A binder for this site has to cover a patch of leucine and isoleucine side chains while accommodating the lysines, arginine, glutamates and exposed backbone around it. Burying nonpolar surface is generally favorable, but burying a polar group without a partner carries a cost. The target is a putative transcriptional regulator, possibly just one domain of it, and the binder is a helical miniprotein of 82 residues.

Target sequence: MNANLAPKKLRVRASVLDQARRLCGFTSDEQLGAELGLSSTTVRNLRHGRTSPTLITALKISRLAGVPIEGLIVEQADESAPAA

Starting binder sequence: GESDEEFDAKASRFLRSPRIRRKLREFVLEQARRRGEELTEEELERRVEAMIAVLRRFIRPDYEENGIPPPEQIQELDEFLQ

Predicted starting complex, target first:
């Protein structure tokens, strides 16, 4: 469980999660999480870029926020972003 | 080792199957309709390819490596897009 390679990881833009809540009328991450099948803690981890969404979670967020999936996903490169 | 291109080709072939590609196009068109946007065929194709590139990244490596049965995530995708 040591130094795994850190391949590019897919993350969700926090603003898109906010848009999903806004368009759905959700006032809490718990409500958003219930719609996504996730705990509020998991939603917050997605918001802070600490975890990757599953495929279906990403598609659900895309549909709720009205944002195409390629526009809600960011690639988190290894820690030295453009560096070689 | 084995090129990532070979694995990508298998996943891309599945996602480009007539059934799956049609469903991806419908997903993109539905999103555009909800925004009041009309997409040219070129824009639609570009967005579908962008979706495929993202979806490929979610496919587990063991399934990409073999490309035999669709992974559980691809089956969920097919049902979600129904």
């Amino acid at each position: 469980m040591n130094a795994n390679l850190a391949p590019k990881k897919l993350r969700v833009r926090a603003s898109v999660l906010d848009q999903a809540r806004r368009l759905c009328g959700f006032t809490s991450d718990e409500q958003l999480g219930a719609e996504l099948g996730l705990s509020s803690t998991t939603v917050r981890n997605l918001r802070h870029g600490r975890t990757s969404p599953t495929l279906i979670t990403a598609l659900k967020i895309s549909r709720l926020a009205g944002v195409p999936i390629e526009g809600l996903i960011v690639e988190q490169a290894d820690e030295s972003a453009p560096a070689a | 080792g084995e090129s990532d291109e070979e694995f990508d080709a298998k996943a891309s072939r599945f996602l480009r199957s007539p059934r799956i590609r049609r469903k991806l196009r419908e997903f993109v068109l539905e999103q555009a309709r909800r925004r009041g946007e009309e997409l040219t065929e070129e824009e639609l194709e570009r967005r579908v390819e962008a979706m495929i590139a993202v979806l490929r990244r979610f496919i587990r490596p063991d399934y990409e490596e073999n490309g035999i049965p669709p992974p559980e995530q691809i089956q969920e995708l097919d049902e979600f897009l129904q």

Every structure and every change in binding described here is computed, not measured. Each trial mutates the incumbent, the best design so far, and is compared with it. Mutations are always in the binder, and target residues are identified as such.

In trial 1, Arg34→Tyr + Arg35→Asn + Arg57→Glu + Phe58→Ser is predicted to reduce affinity. The variant has no reliable modelled position on the target. In the incumbent, Arg34 and Arg35 of helix 2 hydrogen-bond to the backbone of target Arg63 and Gly66. In helix 3, Arg57 pairs with target Glu75, and Phe58 lies against target Leu10, Pro53, Thr54, Leu55 and Ala58. Reversing a charge and removing a large nonpolar group could both hurt, but their effects cannot be separated.

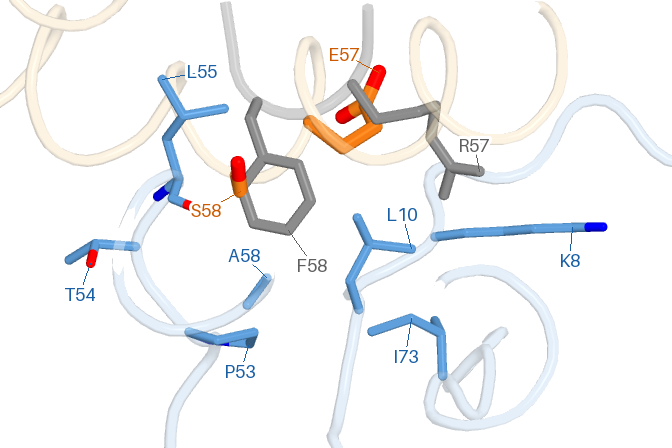
Phe58→Ser and Arg57→Glu near target Leu10, Pro53 and Leu55, with old side chains gray, new ones orange and target residues blue. Throughout, dashed lines are the polar contacts of just the one model drawn; a bond that most other predictions lack is treated as absent in the text.

In trial 2, Gln31→Phe leaves the predicted interaction neither stronger nor weaker. The glutamine only grazes the target, whereas the ring rests against target Ser62, Gly66, Val67 and Pro68. Binder Leu55 and Ile59 also gain contacts, while Met51 loses target Ile69. More contact need not mean a better design, and the incumbent stays.

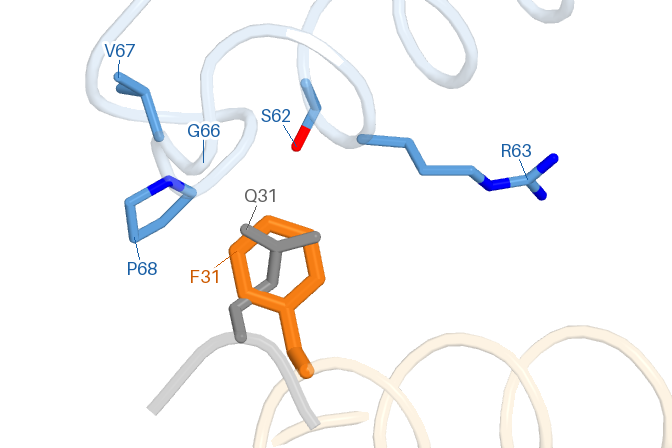
Gln31→Phe beside target Ser62, Gly66, Val67 and Pro68.

In trial 3, Phe27→Tyr + Glu30→Lys + Gln31→Asn + Arg34→Met worsens predicted binding. All four lie in helix 2. Phe27 sits against target Leu59 and Arg63, but tyrosine only brushes them, and the other new side chains make no lasting contact. Methionine cannot replace the hydrogen bond from Arg34. The helix appears to loosen its hold.

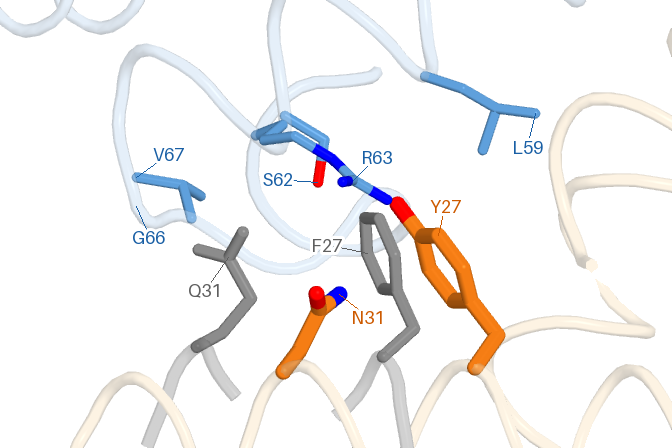
Phe27→Tyr and Gln31→Asn near target Leu59, Ser62 and Arg63.

In trial 4, Leu77→Tyr is expected to lower affinity. Leu77, in helix 4, makes only glancing contact with target Ile56 and Leu59, yet the variant cannot be placed with confidence. The larger ring may crowd the interface or disturb the binder's own core.

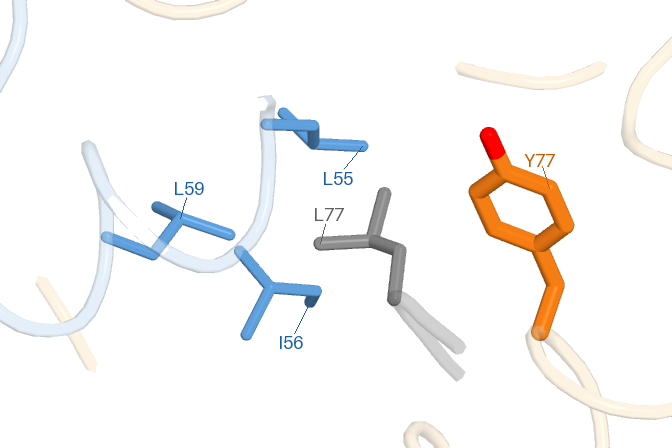
Leu77→Tyr overlaid on the incumbent's pose, near target Leu55, Ile56 and Leu59.

In trial 5, Arg57→Val makes the modelled interaction weaker. Arginine does two jobs, laying its long side chain against target Leu10 and forming a salt bridge with target Glu75. Valine keeps only the Leu10 contact, and binder Phe27 also loses target Arg63. A short, β-branched residue probably lacks the reach for this position, and it is less comfortable in a helix.

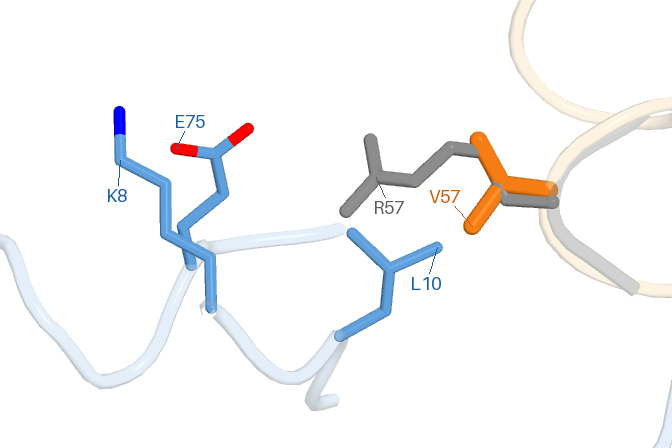
Arg57→Val near target Leu10 and Glu75.

In trial 6, Arg34→Phe + Arg57→Ile + Gln73→Asp + Phe80→Tyr greatly worsens predicted binding. No dependable complex emerges. The mutations remove both arginines' capacity for polar bonds and put a charge near target Leu55. They also add a hydroxyl to Phe80, which nestles among target Ile56, Leu59, Lys60 and Arg63. Any of these could contribute.

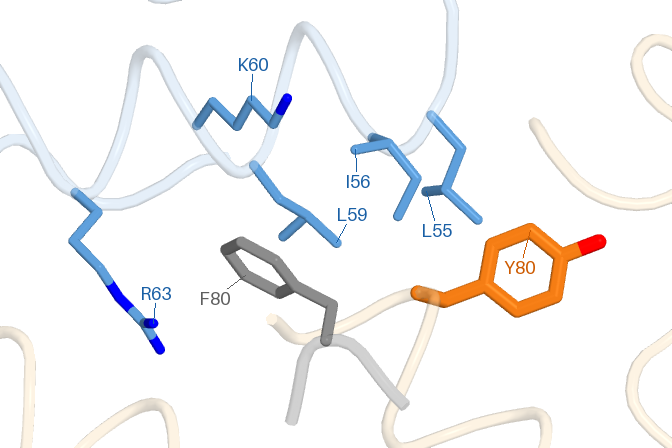
Phe80→Tyr overlaid on the incumbent's pose, near target Ile56, Leu59, Lys60 and Arg63.

In trial 7, Phe58→Leu is predicted to enhance affinity greatly. Leucine keeps the contacts with target Leu10, Pro53 and Leu55 but gives up Thr54 and Ala58. Its neighbors gain: binder Val54 reaches target Ile73, binder Leu55 reaches target Ile69, and binder Ile59 meets target Leu55. A smaller side chain that is still nonpolar seems to let helix 3 settle more closely. This variant becomes the incumbent.

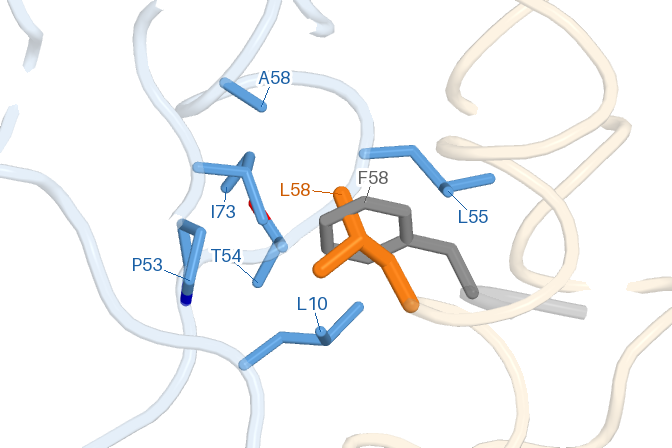
Phe58→Leu among target Leu10, Pro53, Thr54, Leu55, Ala58 and Ile73.

In trial 8, Ile59→His makes the predicted interaction much weaker. Isoleucine lies against target Leu55, which the more polar histidine scarcely reaches. Binder Asp62 gains a contact with target Thr54, but this apparently cannot replace the hydrophobic pairing.

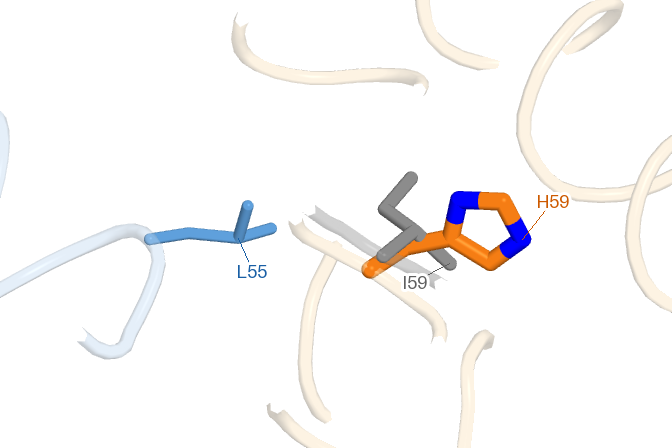
Ile59→His beside target Leu55.

In trial 9, Leu81→Tyr sharply worsens computed binding. Leu81 only skims target Leu59, and tyrosine makes no lasting contact. The adjacent binder Phe80 loses target Ile56, suggesting that the bulkier residue unsettles helix 4, although these modest changes hardly explain so large an effect.

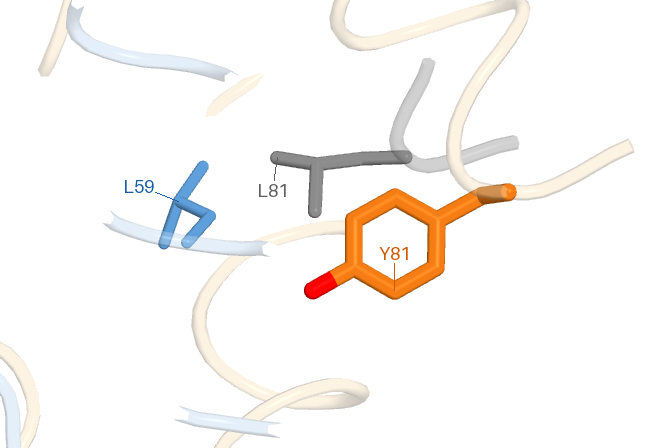
Leu81→Tyr beside target Leu59.

In trial 10, Gln31→Tyr + Arg34→Glu + Arg35→Val + Val54→His is expected to reduce affinity greatly. The variant's placement is uncertain. In the current incumbent, Gln31 hydrogen-bonds to target Ser62, Arg35 bonds to the backbone of target Gly66, and Arg34 lies close to the like charge of target Arg63. Glutamate might relieve that repulsion, but the set also disturbs those hydrogen-bonding positions and puts a polar ring where Val54 meets target Ile69, Glu70 and Ile73.

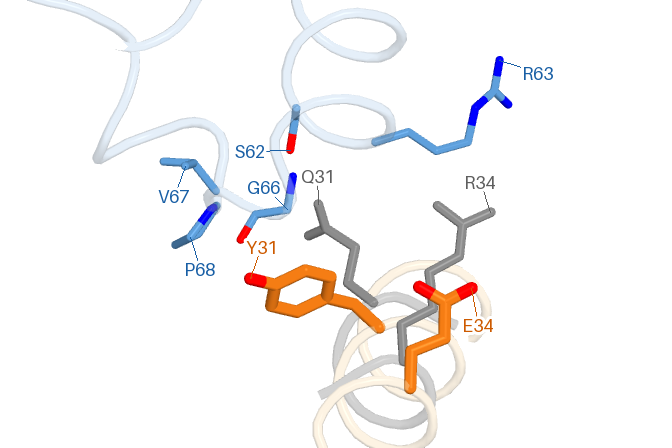
Gln31→Tyr and Arg34→Glu overlaid on the incumbent's pose, near target Ser62, Arg63 and Gly66.

In trial 11, Glu26→Arg + Gln31→Asn + Arg34→Gln + Pro61→His makes the predicted interaction stronger. Asn31 preserves the hydrogen bonds to the side chain and backbone of target Ser62, and neutral Gln34 replaces the close approach of like charges with a bond to the backbone of target Arg63. Both also touch target Gly66. In helix 3, His61 contacts target Leu10 and hydrogen-bonds to target Ser52, which proline merely grazed. Position 26 stays clear of the target, and binder Leu55 loses target Ile69.

Better polar pairing plausibly explains the gain, but no single mutation can claim it. Asn31 made no lasting contact in trial 3, so its surroundings seem to matter. All four mutations pass into the new incumbent.

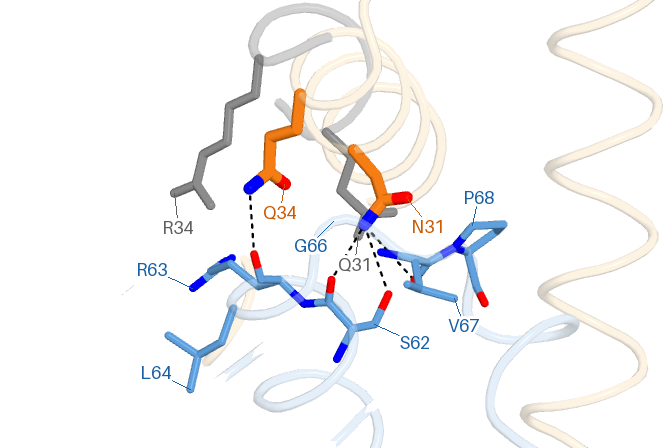
Gln31→Asn and Arg34→Gln near target Ser62, Arg63 and Gly66.

In trial 12, Val54→Met + Arg57→Leu + Glu65→Ala + Gln73→Thr leaves predicted binding steady. Methionine keeps valine's partners, while the salt bridges from Arg57 to target Glu75 and from Glu65 to target Lys9 disappear. In exchange, Thr73 contacts target Leu55, Asp62 bonds to that residue's backbone, and Leu58 reaches target Ile69. The salt bridges thus appear replaceable, but the incumbent stays.

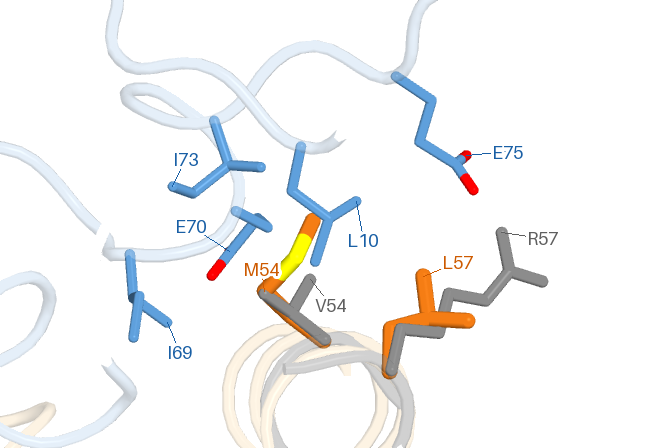
Val54→Met and Arg57→Leu near target Leu10, Ile69, Glu70, Ile73 and Glu75.

In trial 13, Arg35→Tyr + Asp62→Arg + Glu65→Gly + Gln73→Lys is predicted to reduce affinity. Tyr35 still bonds to the backbone of target Gly66 and trades target Pro68 for Leu23, while Arg62 leans on target Thr54. Neither Gly65 nor Lys73 holds a contact. The bridge to target Lys9 goes, as it did without net harm in trial 12, so the contacts offer no clear explanation. Glycine may destabilize helix 3.

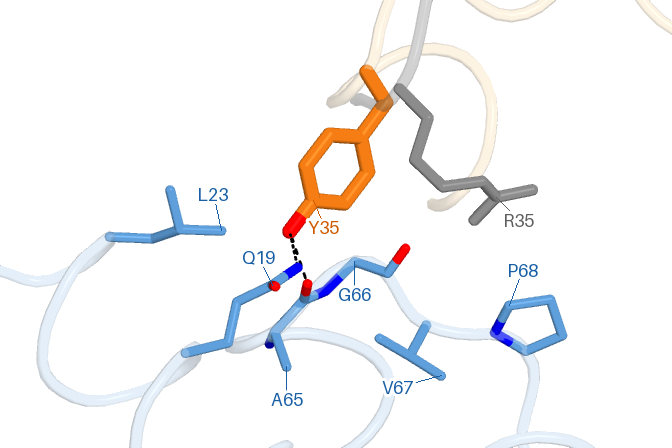
Arg35→Tyr near target Leu23, Gly66 and Pro68.

In trial 14, Phe27→Met + Asn31→Lys + Val54→Leu + Phe80→Leu makes the computed interaction far weaker. No trustworthy arrangement is found. Both phenylalanines that flank target Leu59 and Arg63 are replaced, along with the amide that bonds to target Ser62. Losing the rings is a plausible cause, though it is not isolated.

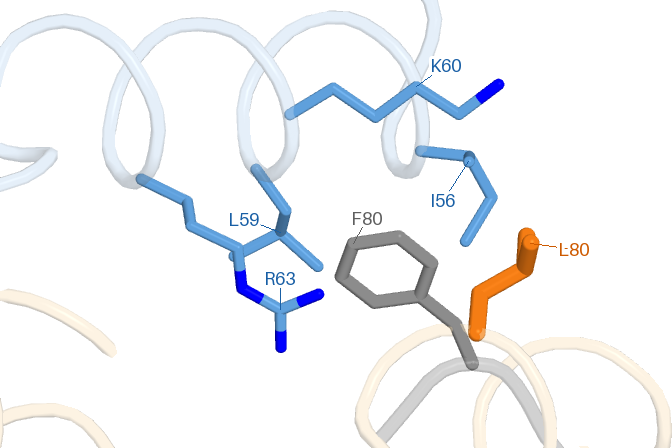
Phe80→Leu overlaid on the incumbent's pose, near target Ile56, Leu59, Lys60 and Arg63.

In trial 15, Phe27→Lys greatly worsens predicted binding. The ring covers target Leu59, Ser62 and Arg63, whereas lysine, which shares the arginine's charge, makes no stable contact. Binder Asn31 and Gln34 lose their hydrogen bonds too, despite new contacts from Leu58 and Leu77. This single mutation suggests that Phe27 holds helix 2 where its polar groups can reach their partners.

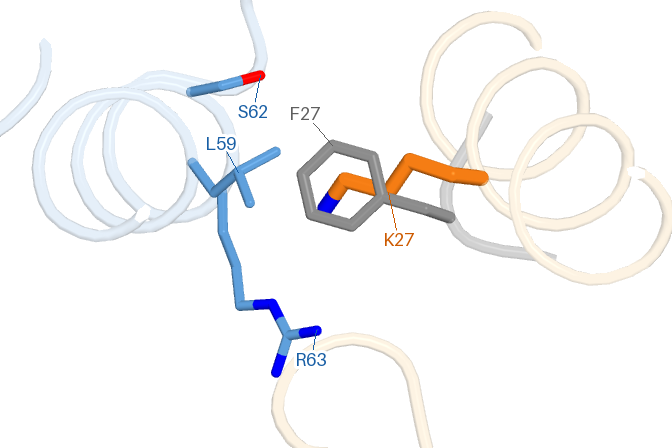
Phe27→Lys near target Leu59, Ser62 and Arg63.

In trial 16, Phe27→Tyr + Asn31→Thr + Arg35→Met + Arg57→His is expected to lower affinity greatly. Tyr27 gains a hydrogen bond to the backbone of target Leu59 but leaves target Ser62 and Arg63. Thr31 loses contact, Met35 touches target Gly66 without bonding to it, and His57 keeps target Leu10 but not Glu75. Gln34 also loses its backbone bond. The new hydrogen bond seems a poor exchange for the network around it.

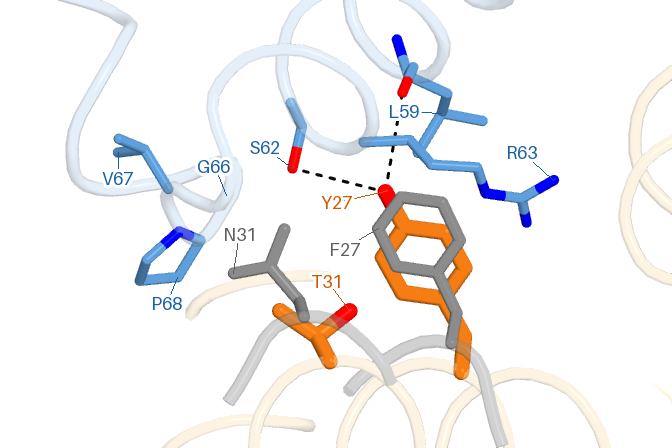
Phe27→Tyr and Asn31→Thr near target Leu59, Ser62, Arg63 and Gly66.

In trial 17, Asn31→Gln + Gln34→Arg + Leu55→Met + Arg57→Leu leaves the predicted interaction about as strong as before. Gln31 and Arg34 preserve the bonds to target Ser62 and Arg63, and Gln31 adds one to the backbone of target Val67. Met55 keeps target Leu55 but not Leu59, while Leu57 rests against target Leu10 and Glu75 without a salt bridge. Keeping the helix 2 hydrogen bonds may matter more than which of these residues supplies them. The incumbent stays.

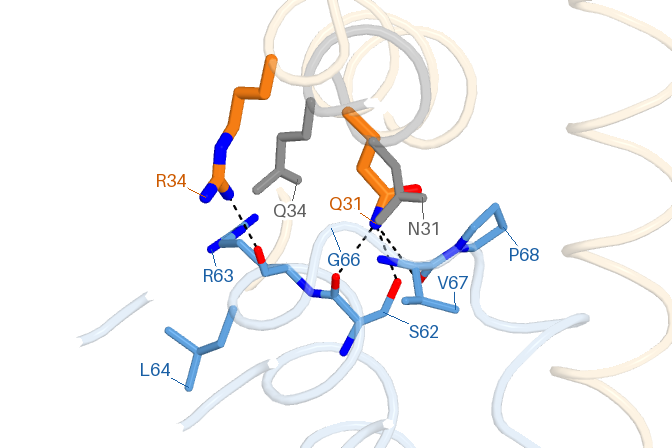
Asn31→Gln and Gln34→Arg near target Ser62, Arg63 and Val67.

The best design overall is the incumbent from trial 11, carrying Glu26→Arg + Gln31→Asn + Arg34→Gln + Phe58→Leu + Pro61→His. Its interface is modelled with confidence, and it is predicted to bind far better than the starting design.

Final binder sequence: GESDEEFDAKASRFLRSPRIRRKLRRFVLENARQRGEELTEEELERRVEAMIAVLRRLIRHDYEENGIPPPEQIQELDEFLQ

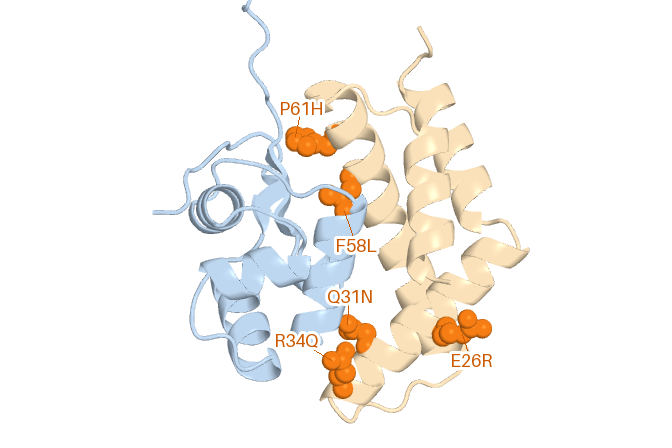
The final complex, with the target pale blue, the binder pale orange and side chains that differ from the start as orange spheres.

The predictions favor a closely fitted nonpolar center. On binder helix 3, that means leucine rather than phenylalanine at 58, facing target Leu10 and Leu55, with aliphatic side chains at 54, 55 and 59. Phe27 and Phe80 flank target Leu59 and Arg63, and every variant replacing either fares worse, although only position 27 is tested alone.

Around this center, the predictions favor hydrogen-bonding side chains at binder positions 31, 34 and 35, directed at target Ser62 and the backbone of target Arg63 and Gly66. His61 adds a bond to target Ser52, though its separate value is unknown. Position 57 suits arginine and tolerates leucine alongside other mutations, so reach may count for more than charge. The substitutions to avoid, on this computed evidence, are lysine at 27, valine at 57, histidine at 59, and tyrosine in place of the leucines at 77 and 81.